A glutamate on a helix near the N-terminus, with isoleucines beside it and a second glutamate two turns away, marks a surface that is part charged and part hydrophobic. It belongs to the target, a thioredoxin from Alteribacter, and the binder is a nanobody (VHH). Everything said here about structures and binding comes from computation, not measurement.

Target sequence: MIECSNEENLIKGIEQNKAIVYFYTPMCGTCALANRFLEMTEPLVEENITIYKSNIAFFPTISRAFKVESVPCAVFIEDGKPVEKMYAFQSVTNVYEQIRLFSNRRDTS

Starting nanobody: QVQLVESGGGLVQAEGSLRLSCLVSGDTRGSYLMGWYRQAPGKQREFVARIYLDVVTTYADSVRGRFTISKDNSKKTLYLQMGSLQPEDTAVYYCRLPRSNKYWGQGTQVTVSS

Folding the sequences together gives this model.
Amino acid sequence: MIECSNEENLIKGIEQNKAIVYFYTPMCGTCALANRFLEMTEPLVEENITIYKSNIAFFPTISRAFKVESVPCAVFIEDGKPVEKMYAFQSVTNVYEQIRLFSNRRDTS
Amino acid sequence: QVQLVESGGGLVQAEGSLRLSCLVSGDTRGSYLMGWYRQAPGKQREFVARIYLDVVTTYADSVRGRFTISKDNSKKTLYLQMGSLQPEDTAVYYCRLPRSNKYWGQGTQVTVSS
């Protein structure tokens, strides 16, 4: 995952790639678990998908534009736009399945 | 294919104002992220302003507080309202969308006289 601490740099990154933006805060136990699930699934993610890790405190305007209501939150970005949000990470298996559905690449090749 | 047509440039005295327009036609799927860039003679092209999801705006430090980016989705037009213009703002101004990053149009010339 790529740590991003600046709204301008995040916008540049999502312009270039299909992306997942993971929002967290440092003092959040469920965020630590979500981070672990994302780390375990990242090697299985399609190469054209980049996962950004973002402390929501540094993203007040973007998080509002994405309508992020709580952390942890993974925002799925396609063509530079938010298309889905995930708040309930639940398990590595669930996180992988949600990312796979977003990718939909496996079944078309 | 997307097409971008800049307009609204011209000659203006220092401290003057101009409003630039960028008409977007063709494939508009990239309109979620729109921006203005400029290139002065002998210099590299530089970022001026960007608008993301209609609400997230960013500006170069040199224009912050003087320029305002906006867009009208119904007209498929991006705007740059330029105020308090200085001779240093003299440049060709270009608009840009994601997926059009291979091509720069002709742009629109802004010339600020002292």

Residues are numbered sequentially along each chain, not by an antibody scheme. Each variant mutates the incumbent, the best nanobody so far, and is compared with it. The first incumbent is the starting design, which the model cannot place on the target with confidence.

## Leu33Tyr

Leu33Tyr puts a larger, aromatic side chain in CDR1, where the leucine has no reliable contacts to lose. The variant ranks lower and is dropped. Its placement is also uncertain, so contacts offer no explanation.

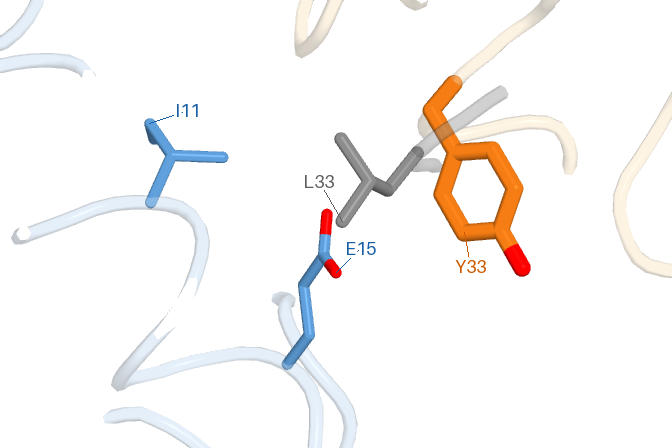
Leu33Tyr near target Ile11 and Glu15, with the old side chain gray, the new one orange and target residues blue. Only one of the repeated predictions is pictured each time, with dashes for its possible hydrogen bonds; only those that persist from model to model count as bonds in the text.

## Leu53Pro + Arg99Lys

Leu53Pro constrains the CDR2 backbone, while Arg99Lys exchanges one positive side chain for another in CDR3. Neither original residue has an established partner. The pair is inferior by the score. No dependable binding mode emerges, and the effects of the two mutations cannot be separated.

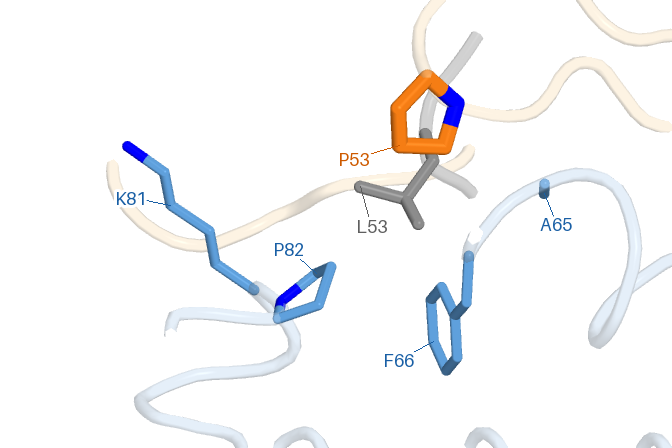
Leu53Pro with target Ala65, Phe66, Lys81 and Pro82.

## Pro98Val

Pro98Val replaces a CDR3 proline, likewise without a known partner, with a small branched residue. This variant is expected to be a much stronger binder and becomes the incumbent. The nanobody now has a defined position, with Val98 against target Glu15. Removing the proline ring frees a backbone amide and relaxes a conformational restriction, which may let the loop fit the helix.

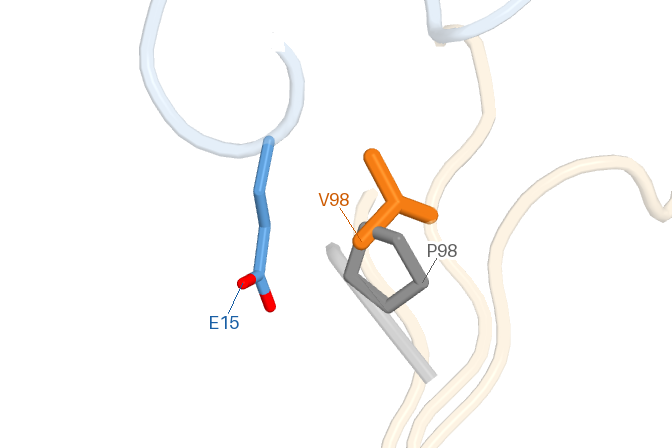
Pro98Val beside target Glu15.

## Thr58Asn

Thr58Asn changes a CDR2 residue that rests against target Glu8. By the model, the variant is less likely to bind. Asn58 still meets Glu8, and the backbone of binder Ser100 gains a hydrogen bond to target Asp79, so the contacts do not explain the decline. Threonine's branched shape may suit this position better.

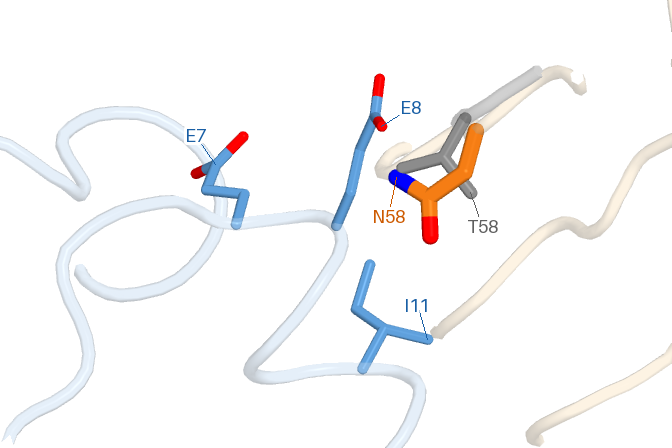
Thr58Asn with target Glu7, Glu8 and Ile11.

## Ser31Ile

Ser31Ile makes a CDR1 position larger and hydrophobic; the serine has no persistent contact with the target. The variant ranks higher, and the mutation is carried forward. Ile31 also stays clear of the target, so any benefit is presumably indirect, perhaps through the shape of the loop.

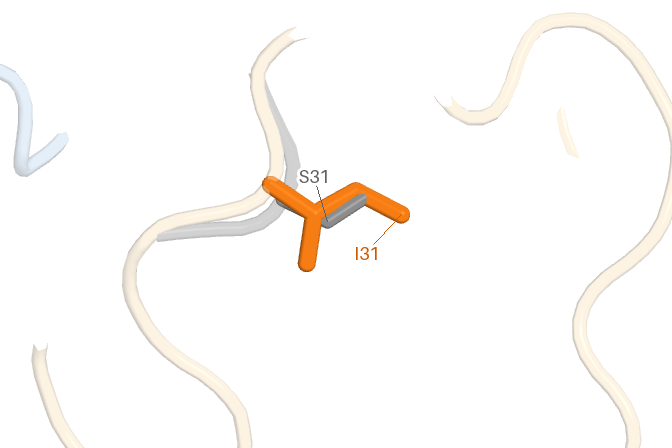
Ser31Ile, with no target residue near enough to draw.

## Arg96Tyr

Arg96Tyr substitutes a neutral ring for the CDR3 arginine that forms a salt bridge with target Glu15. A far weaker binder is expected, and the model no longer settles on a placement. Tyrosine cannot balance the glutamate's charge, which suggests that this ion pair helps anchor the complex.

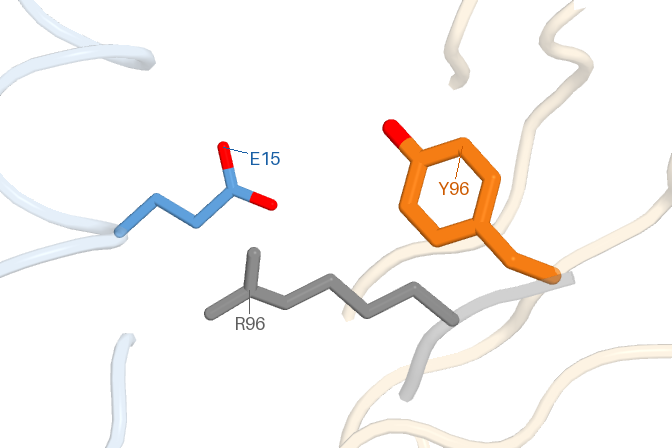
Arg96Tyr beside target Glu15.

## Leu33Val

Leu33Val shortens a CDR1 side chain that now lies against target Ile14 and Glu15. The variant is greatly inferior by the score, and its orientation on the target becomes uncertain. Valine may be too short to reach the helix. Since tyrosine also fared worse, albeit in the starting design, the position seems to favor leucine's particular size and shape.

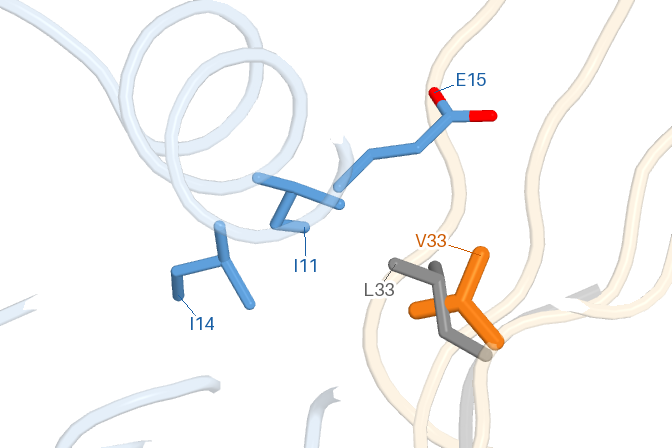
Leu33Val, laid onto the earlier design's pose, with target Ile11, Ile14 and Glu15.

## Leu53Tyr

Leu53Tyr enlarges the CDR2 residue that covers target Ala65 and Phe66. The model rates this variant much less likely to bind. Tyr53 keeps both partners and reaches target Pro82, while the neighboring binder residue Tyr52 loses target Ile62. The rigid ring may fit this hydrophobic patch less well than leucine, despite touching more of it.

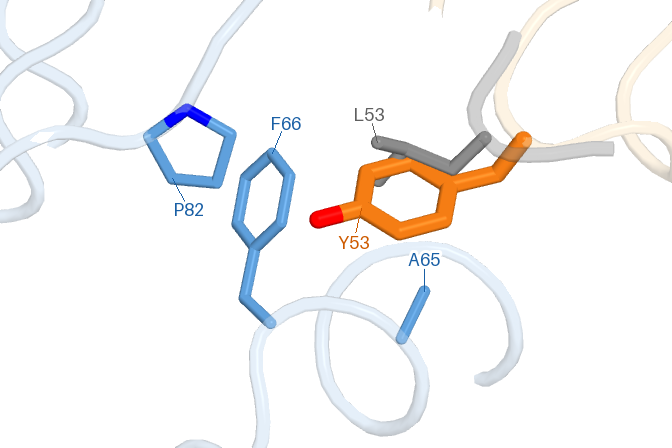
Leu53Tyr with target Ala65, Phe66 and Pro82.

## Arg29Lys + Asn101Pro

Arg29Lys in CDR1 and Asn101Pro in CDR3 alter residues that make no lasting target contact. Together they are superior by the score, and both enter the incumbent. Neither new residue engages the target, but binder Tyr32 now meets target Pro82, and binder Val98 meets target Asp79. A small rearrangement of the loops is plausible, though neither mutation can be credited alone.

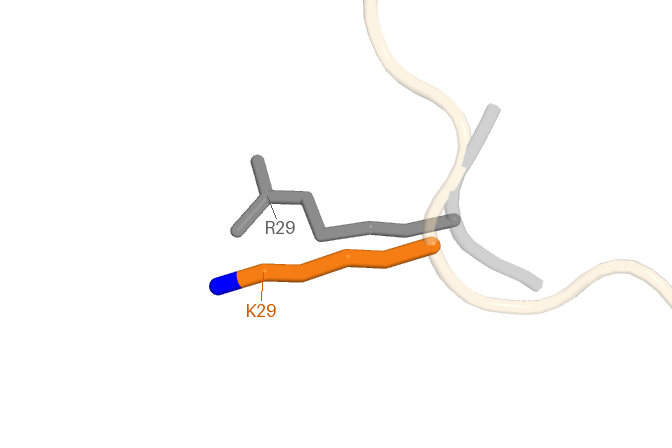
Arg29Lys, with no target residue within drawing range.

## Lys102Asn

Lys102Asn shortens and neutralizes a CDR3 residue that hydrogen-bonds to the backbone of target Glu15. The variant is expected to be a weaker binder. Asn102 loses touch with the target, probably because it lacks lysine's reach. Binder Arg50 trades its packing against Glu15 for target Ile11, and a new hydrogen bond from binder Ser100 to target Asp79 does not compensate.

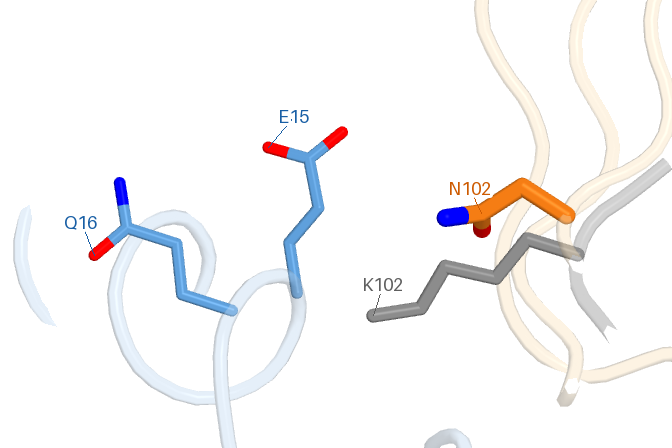
Lys102Asn with target Glu15 and Gln16.

## Thr58Ser

Thr58Ser keeps the hydroxyl but removes the methyl group of the CDR2 threonine next to target Glu8. It ranks below the incumbent. Ser58 retains the contact, while binder Arg50 again shifts its packing from target Glu15 to Ile11. Serine and asparagine both lack threonine's β-branch, which may steady this part of the nanobody.

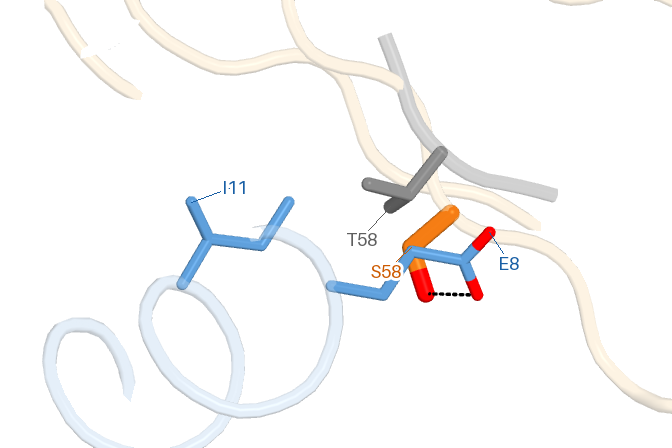
Thr58Ser with target Glu8 and Ile11.

## Tyr52Ala

Tyr52Ala removes a CDR2 ring that lies among target Ile11, Ile14, Ile62, Phe66 and Gly80, from a residue that also hydrogen-bonds to the Gly80 backbone. Binding is far less likely, by the model, and no reliable placement remains. A methyl group presumably leaves this hydrophobic hollow unfilled, and it cannot donate a hydrogen bond.

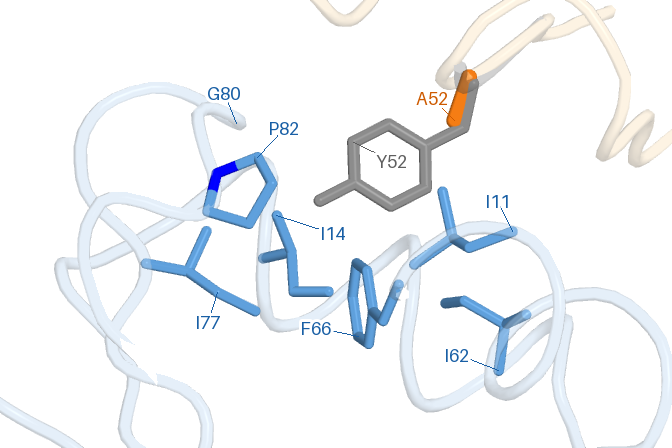
Tyr52Ala, laid onto the earlier design's pose, with target residues including Ile11, Ile14, Ile62, Phe66 and Gly80.

## Tyr52His

Tyr52His offers the same hollow a smaller, more polar ring in place of the tyrosine. The variant ranks far lower. His52 preserves the hydrogen bond to target Gly80 and the other contacts except Ile62, while binder Tyr32 loses target Pro82. Taken with the alanine result, this suggests that the hydrogen bond is insufficient without a large, mostly hydrophobic ring.

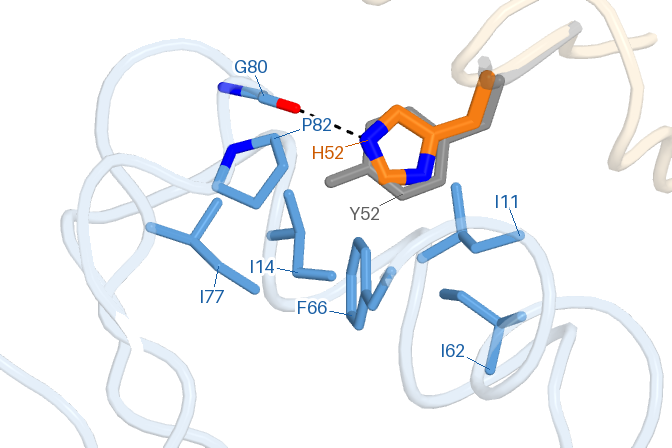
Tyr52His with target residues including Ile11, Ile14, Ile62, Phe66 and Gly80.

## Thr28Val + Lys102Asn

Thr28Val alters a CDR1 residue with no regular target partner, and Lys102Asn again replaces the lysine bonded to the backbone of target Glu15. The combination is inferior by the score. Neither new residue holds a contact. Binder Arg50 stops packing against target Lys12 and Glu15 and moves to Ile11, while target Asp79 loses binder Val98 and gains a hydrogen bond from Ser100. Lys102Asn is unfavorable alone and could account for the result, leaving the effect of Thr28Val unknown.

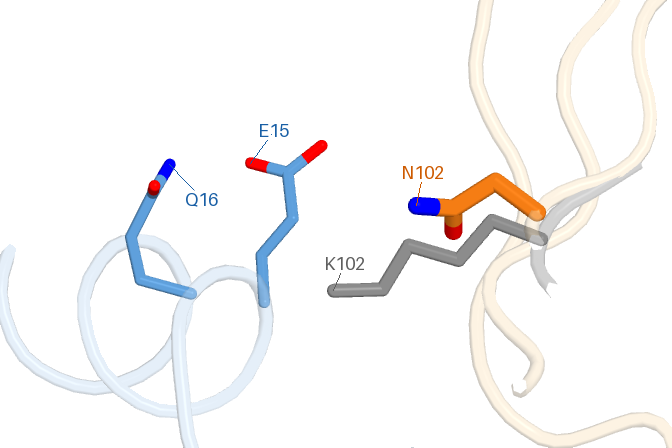
Lys102Asn with target Glu15 and Gln16.

## Arg99Ile

Arg99Ile removes the charge from a CDR3 residue that only grazes target Asp79. The variant ranks about level with the incumbent, which is retained. Ile99 brushes Asp79 just as lightly, so the charge appears dispensable.

Binder Leu33 gains target Ile11, and Ser100 hydrogen-bonds to Asp79. Meanwhile binder Tyr32 loses target Pro82, and both Tyr52 and Val56 lose target Ile62. Such losses carry no net cost here, so they may not by themselves explain the Leu53Tyr and Tyr52His results.

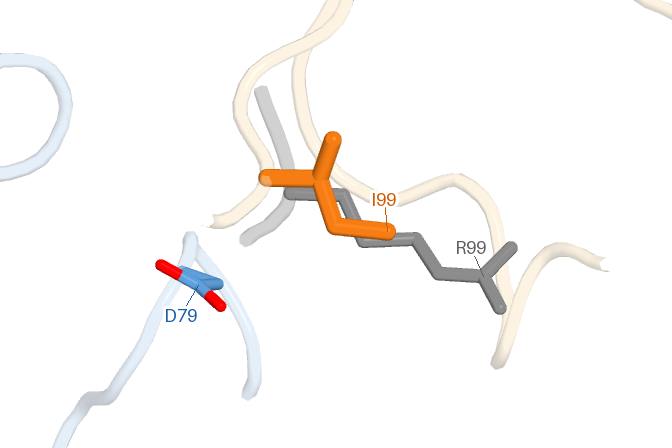
Arg99Ile beside target Asp79.

## Arg99Tyr

Arg99Tyr places an aromatic ring at the same CDR3 position, where arginine skims target Asp79. The result is expected to be a much weaker binder. Tyr99 has no consistent partner, binder Val98 loses Asp79, and binder Arg50 shifts its packing from target Glu15 to Ile11. Because isoleucine is tolerated, lost charge is an unlikely cause; the bulky ring may instead disturb the loop.

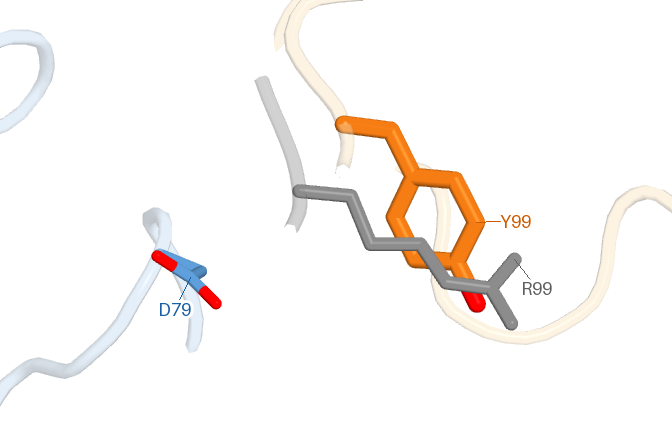
Arg99Tyr near target Asp79.

## The resulting design and its site

The best design carries Arg29Lys + Ser31Ile + Pro98Val + Asn101Pro. It ranks far above the starting nanobody, and its predicted interface is moderately confident.

Final nanobody: QVQLVESGGGLVQAEGSLRLSCLVSGDTKGIYLMGWYRQAPGKQREFVARIYLDVVTTYADSVRGRFTISKDNSKKTLYLQMGSLQPEDTAVYYCRLVRSPKYWGQGTQVTVSS

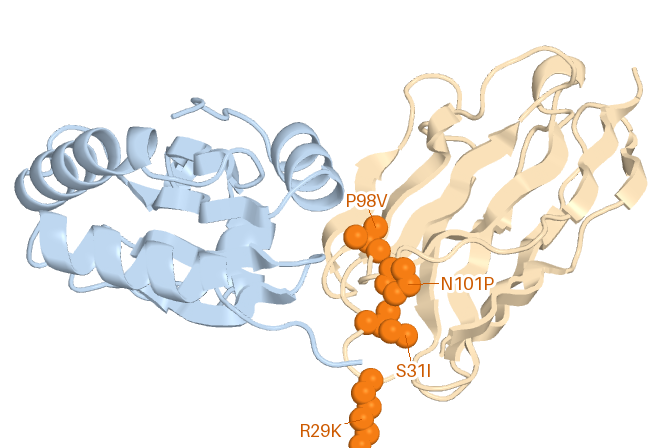
The final complex, with the target pale blue, the binder pale orange and the side chains that differ from the start as orange spheres.

The predictions favor surrounding target Glu15 with positive charges and hydrogen-bond donors. Binder Arg50 and Arg96 form salt bridges with it, framework Tyr37 hydrogen-bonds to it, and the long Lys102 reaches its backbone. Leu33 and Val98 add aliphatic packing. Target Glu8 pairs with framework Arg64 and lies against Thr58, where threonine is preferred to serine or asparagine. The roles of Tyr37, Arg50 and Arg64 are untested by mutation.

At the hydrophobic hollow formed by target Ile11, Ile14, Ile62 and Phe66, the model favors a large aromatic residue that also bonds to the Gly80 backbone, as binder Tyr52 does. Beside it, Leu53 covers target Ala65 and Phe66, Val56 meets Ile11, Thr61 and Ile62, and Tyr32 lies along Gly80 to Pro82.

The predictions weigh against shrinking binder positions 33 or 52, replacing the long basic side chains at 96 or 102, keeping proline at 98, and introducing tyrosine at 33, 53 or 99. An added hydrogen bond to target Asp79 never accompanies an improvement, and every variant in which Arg50 stops packing against Glu15 ranks lower. The favored binder keeps basic side chains around Glu15 and a tyrosine in the neighboring hollow.